The surface that this nanobody covers on the putative Fe-S cluster assembly protein SufT, from Pseudomonadota, combines a strand, flanked by hydrophobic side chains, with a neighbouring patch rich in charged residues. All structures and binding effects described here, however plausible, are computed predictions rather than measurements.

Target sequence: MAYEREVVLTKRDIEARIIPAGTEIVIPADTFVTITQSLGGTFTVSVNGNLARVEAKDADGLGKESTREDFTPPEDGSVNENQIWEALRSVYDPEIPVNVVDLGLIYDCKLVNDSDQGNRVTITMTLTAPGCGMGPVIADDVKRKVEHVPNVDQVEVNLVFDPPWNNDMLSDEAKLQLGLL

Starting nanobody, numbered sequentially along the chain: EVQLQASGGGLVQAGGSLRLSCAASGRTDSIKTDAWFRQAPGKEREFVTAILVFTRRTSYTDSVKGRFTISRDNAKNTVYLEMNSLKPEDTAVYYCATTSGSGVFTLTDPSSYDYWGQGTQVTVSS

Predicted starting complex, target first:
């Protein structure tokens, strides 16, 4: 399948973040933007020579429907770890159309359920290459997605480069999708 | 073509509250984004918060999240900054600013804003 780029005219003012710096910008209504990635409910757009991330809350401004995950909260106030992993699977690398879980970027997920101090999630993750400028963007996407999991009070994302990532960390589906099988 | 009048500053003890106002006059129908910036002595002007007029969505710098609230009264063309749990490090001259947003602009960059109020001093004592 070829990757498709779609030019759209924004329907209203929308918020975005410049990639990789994370700078907050506003794209006004009636601005031509090119959607270069539309995975996991977020959008990567090209505008004025910059790549920017547009969140699901502004999908209608691109003429698209919002695709939010709706999780059922655990009744005892705990965090469901499976919901954390589902949220992580909705996070995509801006340059590689594979989610961060199937890329093998998530090294550890620590969950502490504590009714007194709050439910805390610590994600330890890496990048496919050290020095990739997309690290802060991907880490921010992980944090935002996990924060929306029911009963999560705090999220910390730790970016590490030991052990170094390698192709053996890809899931078999990701290897097939990237032509490595 | 837009004039901004900031008011509501003053001296307050740490932990206290203030409400700043910024009244706009002139060609106010062109305003798309209102923002508050602040400048402490010897420091550069820094972004505090903004509100998008159309969507009414807000953005805050990390150091004020949960303590400050921006709002807008469209009928009066006035933007407000409710400041709670004030700290000595919040001491600064607070400036309101607006932009017509005719092109893509950086929300947190002072150079993106077309019109500026004269500022109002906020002083938080320990």
């Amino acid at each position: 399948m070829a990757y498709e780029r779609e030019v759209v005219l924004t329907k209203r003012d929308i918020e975005a973040r410049i990639i990789p710096a994370g700078t907050e910008i506003v794209i006004p209504a009636d601005t031509f933007v090119t959607i270069t990635q539309s995975l996991g409910g977020t959008f990567t757009v090209s505008v004025n020579g910059n790549l920017a991330r547009v969140e699901a809350k502004d999908a209608d401004g691109l003429g698209k429907e919002s695709t939010r995950e709706d999780f059922t909260p655990p009744e005892d106030g705990s965090v469901n770890e499976n919901q954390i992993w589902e949220a992580l699977r909705s996070v995509y690398d801006p340059e590689i159309p594979v989610n961060v879980v199937d890329l093998g970027l998530i090294y550890d997920c620590k969950l502490v359920n504590d009714s007194d101090q709050g439910n805390r999630v610590t994600i330890t993750m890496t990048l496919t290459a050290p020095g990739c400028g997309m690290g802060p963007v991907i880490a921010d996407d992980v944090k935002r997605k996990v924060e929306h999991v029911p009963n999560v009070d705090q999220v910390e994302v730790n970016l590490v480069f030991d052990p170094p990532w390698n192709n053996d960390m890809l899931s078999d589906e990701a290897k097939l999708q990237l032509g490595l099988l | 073509e837009v004039q901004l009048q900031a008011s509501g500053g003053g001296l307050v003890q740490a932990g206290g509250s203030l409400r700043l106002s910024c009244a706009a006059s002139g060609r106010t129908d062109s305003i798309k984004t209102d923002a508050w910036f602040r400048q402490a002595p010897g420091k550069e002007r820094e972004f505090v918060t903004a509100i998008l007029v159309f969507t009414r969505r807000t953005s805050y710098t990390d150091s004020v999240k949960g303590r400050f609230t921006i709002s807008r009264d469209n009928a009066k063309n006035t933007v407000y900054l409710e400041m709670n749990s004030l700290k000595p490090e919040d001491t600064a001259v607070y400036y309101c600013a607006t932009t017509s947003g005719s092109g893509v602009f950086t929300l947190t960059d002072p150079s993106s804003y077309d019109y500026w109020g004269q500022g109002t001093q906020v002083t938080v004592s320990s």

At the outset, the binder's CDR3 pairs with the target's strand through backbone hydrogen bonds, Phe105 with Val26 and Leu107 with Glu24. CDR2 meets the target's Arg12, Glu15, Glu24, Val26, Lys57 and Asp58, while CDR1 reaches Asp13. Each candidate is made from the working design, the best so far, and is compared with it.

The first candidate changes leucine 52 to threonine in CDR2 and is predicted to bind far less strongly. Leu52 packs against the target's Glu15 and Val26, whereas the variant has no reliable docked structure. A polar hydroxyl may be poorly suited to this contact.

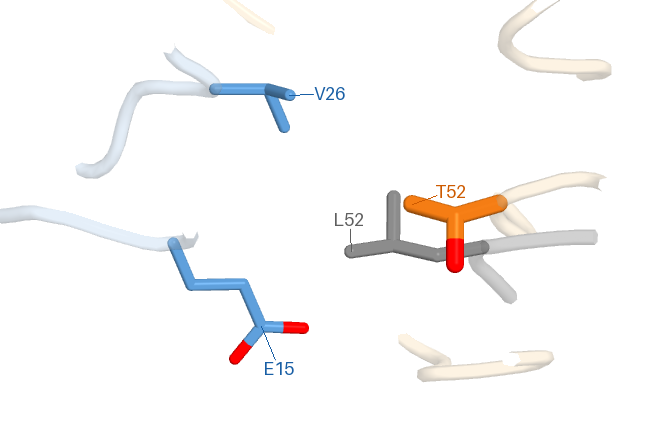
Leucine 52 to threonine beside the target's Glu15 and Val26, with the old side chain gray, the new one orange and target residues blue. Dashes in these pictures mark polar contacts in a single prediction; the text goes by what most predictions agree on, which may be fewer bonds.

The predicted effect of arginine 57 to lysine, also in CDR2, is a large reduction in binding. The binder's Arg57 forms a salt bridge with the target's Asp58, hydrogen-bonds to the backbone of its Lys57 and lies against Glu15, despite nearby positive charge from Arg12 and Lys57. With lysine, the complex cannot be modelled confidently, suggesting that arginine's broad guanidinium group offers more than charge alone.

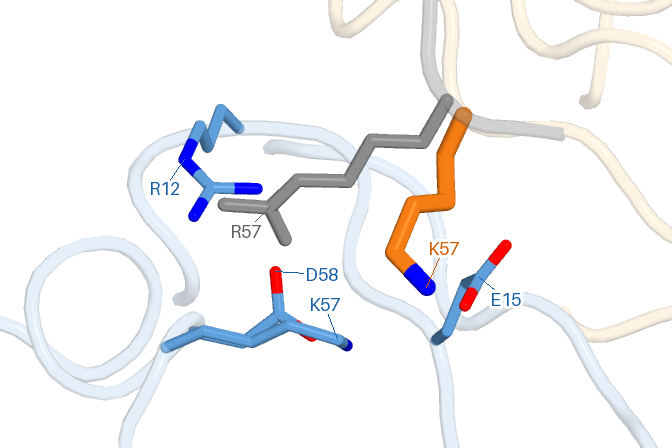
Arginine 57 to lysine near the target's Arg12, Glu15, Lys57 and Asp58.

Changing lysine 32 to arginine in CDR1 greatly helps predicted binding. The salt bridge with the target's Asp13 persists, and arginine also packs against Pro28. Its flat, longer end may engage the carboxylate better while covering more surface. This candidate becomes the working design.

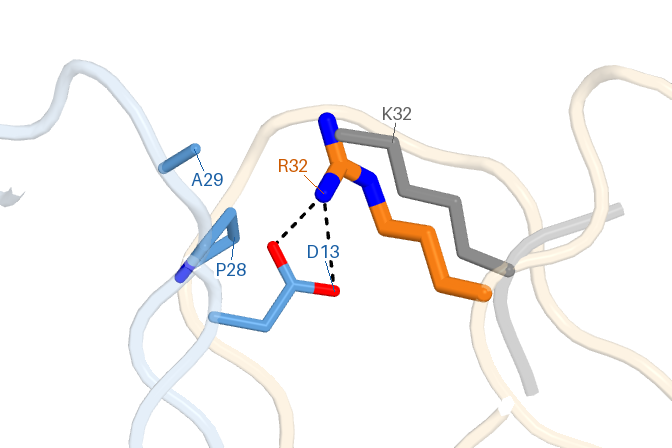
Lysine 32 to arginine with the target's Asp13, Pro28 and Ala29.

The candidate with serine 102 to isoleucine, in CDR3, is expected to bind much more weakly. Serine only grazes the target's Pro28 and Thr31, and isoleucine only grazes Pro28. Elsewhere, the binder's Thr106 gains contact with Thr23 and Phe54 loses Arg12, so the branched side chain may shift how the nanobody sits.

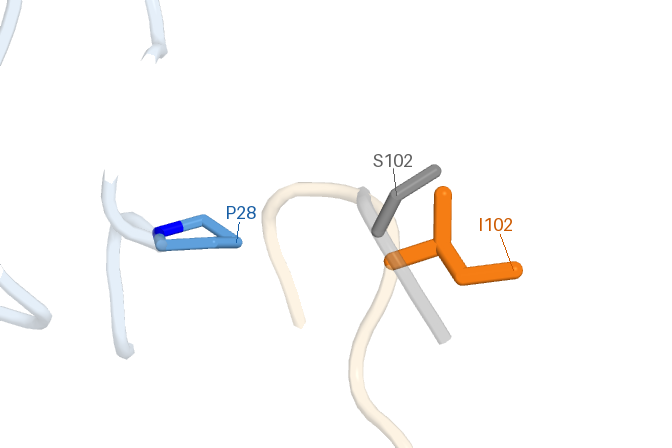
Serine 102 to isoleucine near the target's Pro28.

The computed effect of phenylalanine 105 to leucine is roughly neutral. Leucine retains the backbone hydrogen bond and packing with the target's Val26, although the binder's Val104 loses contact with Ile27. An aromatic ring appears dispensable, but Phe105 stays.

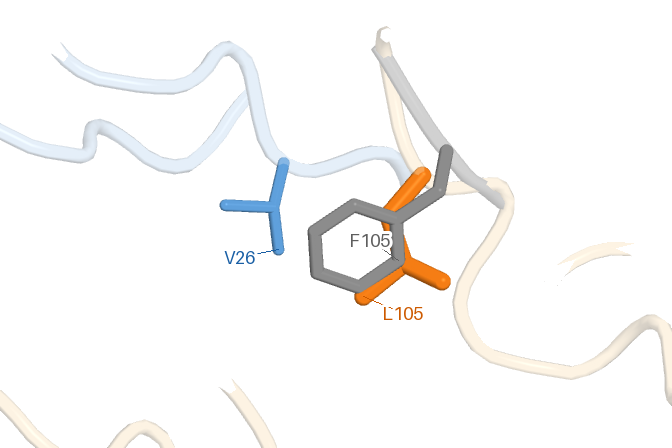
Phenylalanine 105 to leucine against the target's Val26.

Combining arginine 57 to glycine with phenylalanine 105 to leucine severely hurts predicted binding. No dependable binding arrangement emerges. Because Leu105 alone is tolerated, the likely cause is the loss of Arg57, which in the working design forms salt bridges with the target's Glu15 and Asp58.

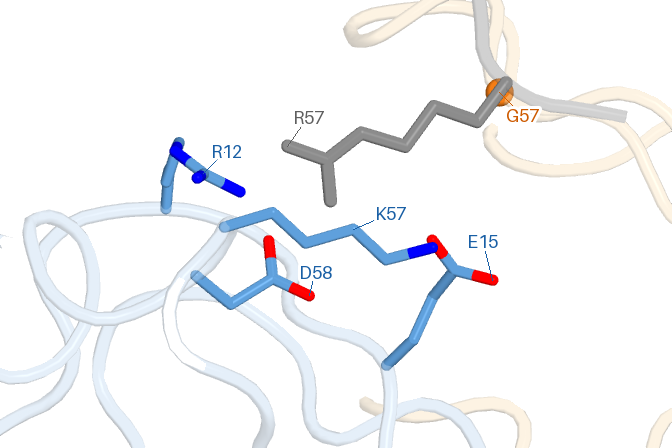
Arginine 57 to glycine, laid onto the earlier design's pose, with the target's Arg12, Glu15, Lys57 and Asp58.

A candidate pairing arginine 57 to lysine with serine 102 to histidine is modelled as binding far less strongly. Its placement on the target is uncertain. The lysine replacement has the same effect alone in the starting design, so little can be inferred about histidine.

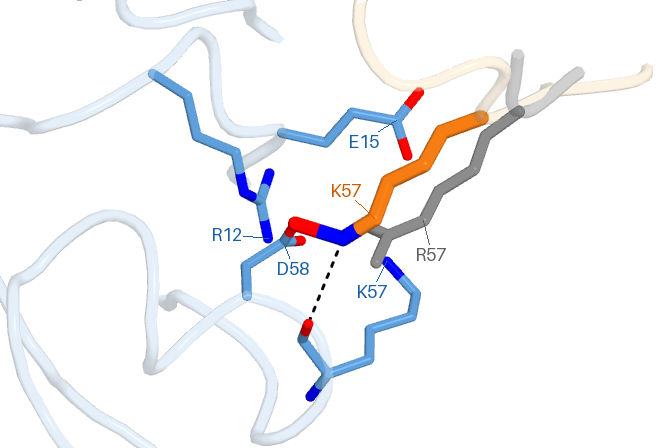
Arginine 57 to lysine among the target's Arg12, Glu15, Lys57 and Asp58.

For glycine 103 to isoleucine in CDR3, the prediction is a steep reduction in binding. Glycine makes only glancing contact with the target's Pro28, yet the variant finds no convincing fit. The loop may need glycine's backbone freedom, or may lack room for a bulky side chain.

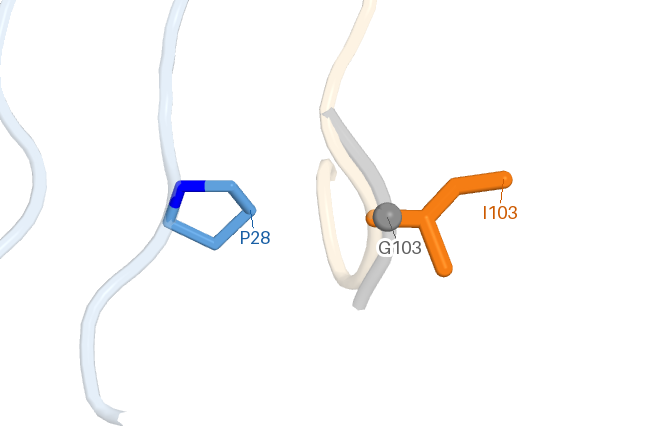
Glycine 103 to isoleucine beside the target's Pro28.

The change of phenylalanine 105 to tyrosine helps predicted binding. Both residues hydrogen-bond through the backbone to the target's Val26 and pack against it, so the contacts do not explain the gain. Tyr105 joins Arg32 in the working design.

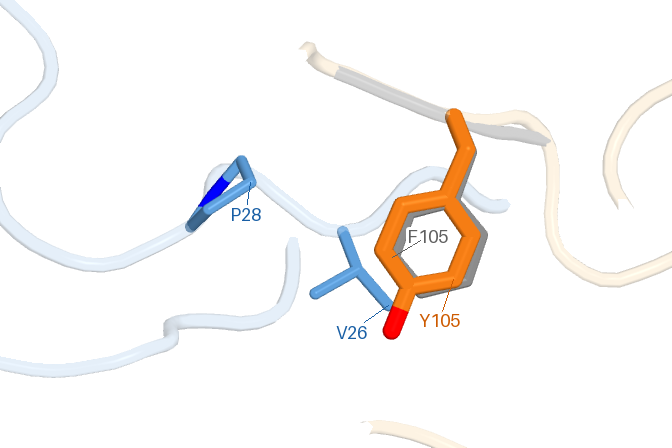
Phenylalanine 105 to tyrosine with the target's Val26 and Pro28.

With arginine 57 to valine, the candidate is predicted to bind much less strongly. It has no well-defined position on the target. A short, nonpolar side chain cannot reproduce arginine's salt bridges to the target's Glu15 and Asp58 or its hydrogen bond to the Lys57 backbone.

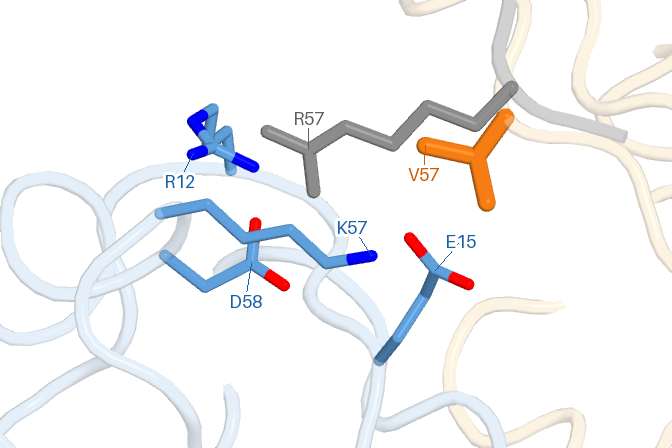
Arginine 57 to valine, superimposed on the earlier design's pose, near the target's Arg12, Glu15, Lys57 and Asp58.

The modelled effect of phenylalanine 54 to isoleucine in CDR2 is about neutral. The ring rests on the target's Arg12, whereas isoleucine merely brushes Asp13. That packing seems to contribute little in this design, and the replacement is not adopted.

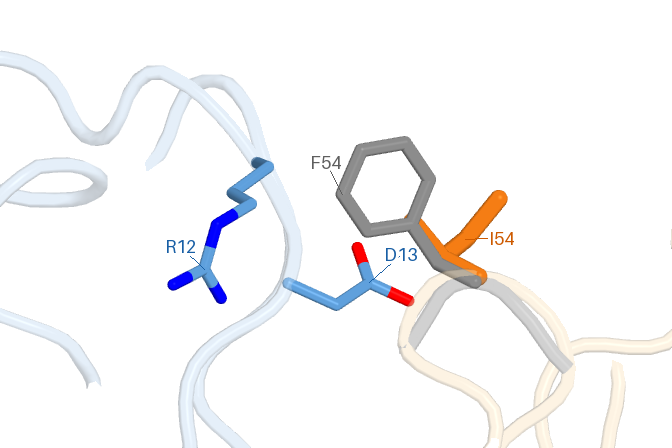
Phenylalanine 54 to isoleucine near the target's Arg12 and Asp13.

Changing tyrosine 105 to tryptophan hurts predicted binding. Tryptophan preserves the backbone bond and packing with the target's Val26 and adds contact with Pro28. The larger ring may fit less comfortably, and touching more of the target is evidently no guarantee of improvement.

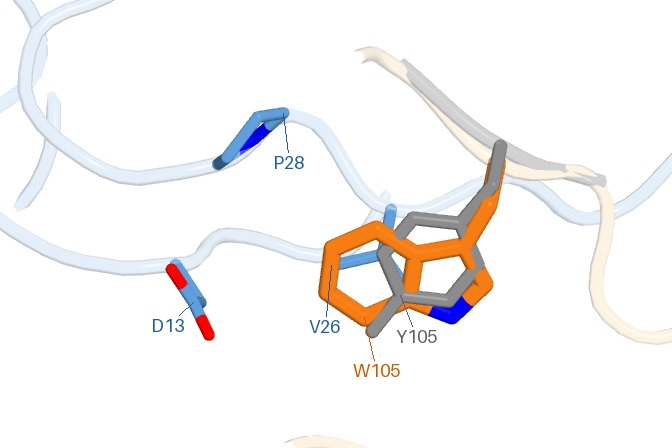
Tyrosine 105 to tryptophan with the target's Asp13, Val26 and Pro28.

The serine 102 to arginine candidate is expected to bind about as strongly as the working design. Arginine makes no lasting contact with the target and may simply extend into solvent. Size alone therefore seems not to explain the cost of isoleucine here, which could stem from branching near the backbone. Ser102 is retained.

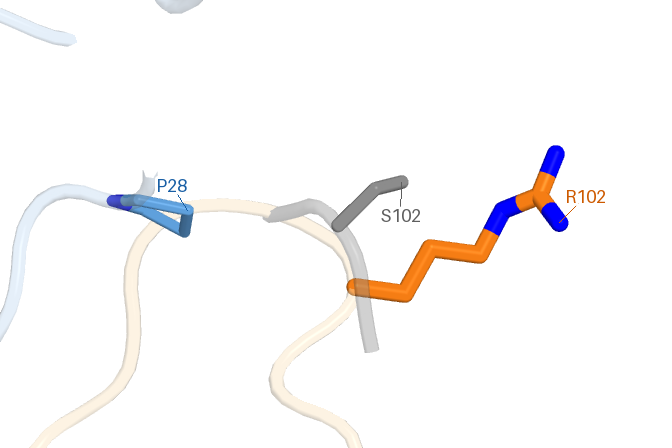
Serine 102 to arginine near the target's Pro28.

The joint effect of leucine 52 to valine and phenylalanine 54 to tyrosine is a predicted improvement. Val52 still packs against the target's Glu15 and Val26, while Tyr54 covers Asp13 as well as Arg12. The binder's Thr55 gains a hydrogen bond and packing with Glu15, and Leu107 now touches Val26. Neither replacement is tested alone, so neither can take the credit, and both enter the working design. Valine resembles threonine in shape, which supports the inference that position 52 prefers a nonpolar side chain.

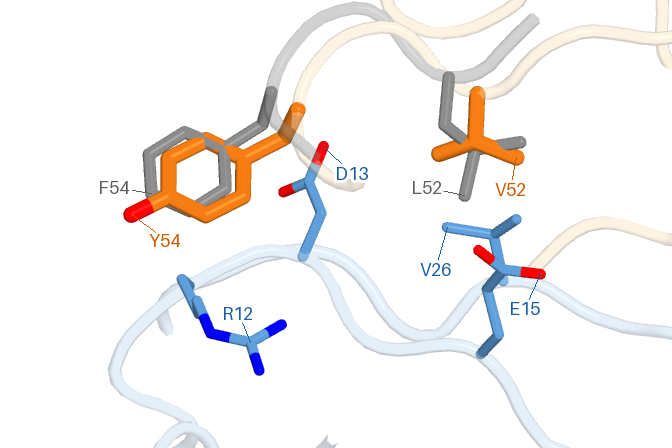
Leucine 52 to valine and phenylalanine 54 to tyrosine with the target's Arg12, Asp13, Glu15 and Val26.

Changing leucine 107 to isoleucine in CDR3 is essentially neutral for computed binding. Isoleucine keeps the backbone bond to the target's Glu24 and the packing on Val26, but no longer packs on Glu24. The binder's Arg32 regains a contact with Pro28 that had lapsed, while Arg57 loses its bond to the target's Lys57 backbone. These shifts may offset one another, and Leu107 stays.

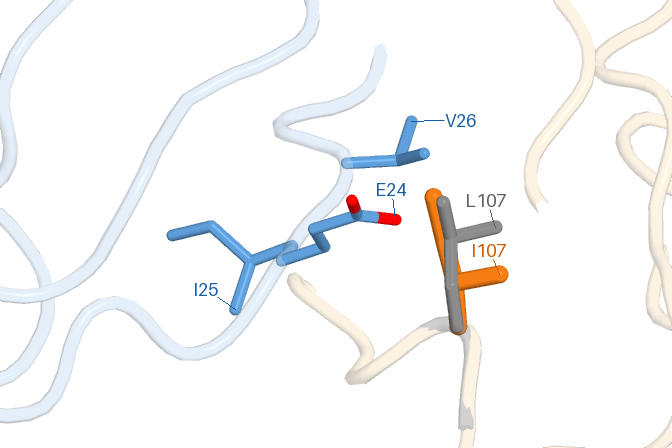
Leucine 107 to isoleucine along the target's Glu24, Ile25 and Val26.

The leucine 107 to arginine candidate is predicted to bind less strongly. Arginine forms salt bridges with the target's Glu15 and Glu24 and still touches Val26, while the binder's Arg32 and Tyr105 pick up Pro28. However, the backbone bond to Glu24 disappears, Val52 leaves Glu15 and Val26, and Tyr54 leaves Asp13. The new charge pairs apparently cannot repay the lost strand pairing and packing.

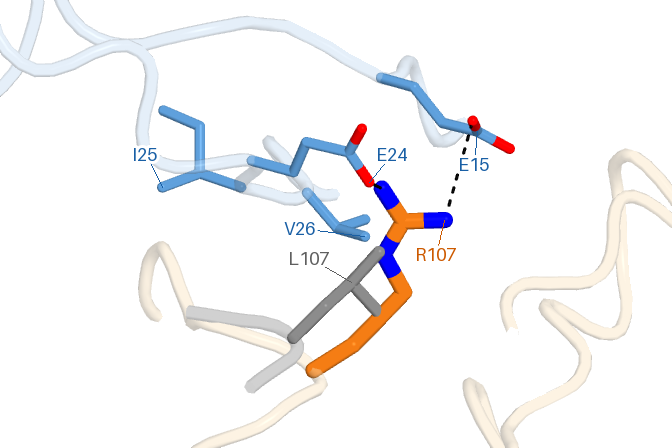
Leucine 107 to arginine with the target's Glu15, Glu24, Ile25 and Val26.

The expected effect of arginine 57 to histidine is a reduction in binding. Histidine packs on the target's Glu15 and hydrogen-bonds to Glu24, but lacks the salt bridges and the bond to the Lys57 backbone, and the binder's Val52 loses contact with Glu15. The shorter, mostly uncharged ring seems only a partial substitute.

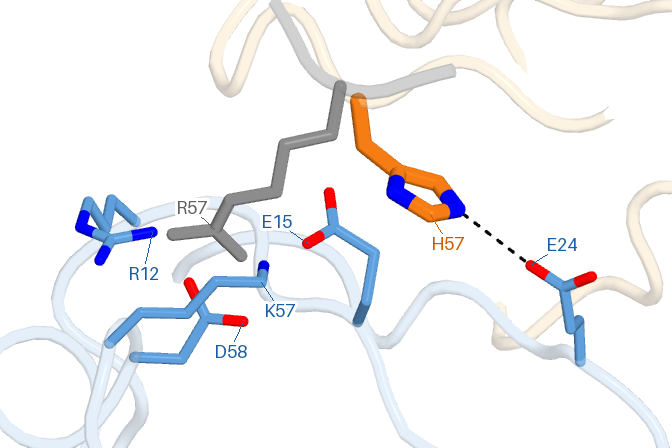
Arginine 57 to histidine amid the target's Arg12, Glu15, Glu24, Lys57 and Asp58.

The change of threonine 106 to aspartate in CDR3 hurts predicted binding. Both side chains pack on the target's Thr23, so the contacts offer no direct explanation. A negative charge may be unwelcome near the target's Glu24, or aspartate may favor strand geometry less than threonine does.

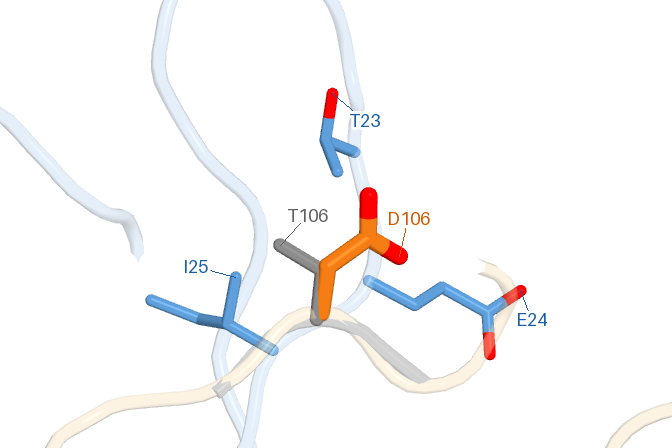
Threonine 106 to aspartate beside the target's Thr23, Glu24 and Ile25.

The best design overall thus carries lysine 32 to arginine, leucine 52 to valine, phenylalanine 54 to tyrosine and phenylalanine 105 to tyrosine. Its interface is modelled with confidence, and it is predicted to bind far more strongly than the starting nanobody.

Final sequence: EVQLQASGGGLVQAGGSLRLSCAASGRTDSIRTDAWFRQAPGKEREFVTAIVVYTRRTSYTDSVKGRFTISRDNAKNTVYLEMNSLKPEDTAVYYCATTSGSGVYTLTDPSSYDYWGQGTQVTVSS

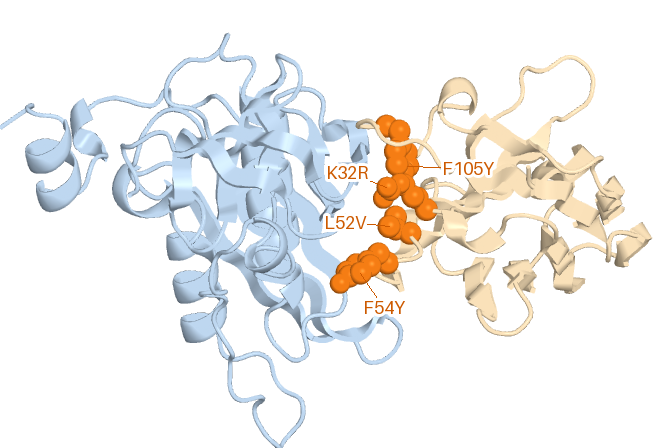
The whole final complex, with the target pale blue, the binder pale orange and side chains that differ from the start as orange spheres.

For this target, the predictions favor a CDR3 whose positions 105 and 107 pair through the backbone with the target's Val26 and Glu24. Tyrosine is preferred at 105, threonine at 106 and leucine or isoleucine at 107, with Val104 resting on the target's Ile25 and Ile27. On the charged patch, they favor arginine at binder position 32 for Asp13, and at 57 for Glu15, Asp58 and the Lys57 backbone. They also favor nonpolar valine at 52 together with tyrosine at 54, alongside Thr55 and Ser59, which hydrogen-bond to the target's Glu15 and Glu24 respectively. They argue against giving up Arg57, even for lysine, and against threonine at 52, isoleucine at 102 or 103, tryptophan at 105, aspartate at 106 and a salt bridge from 107 gained at the expense of strand pairing.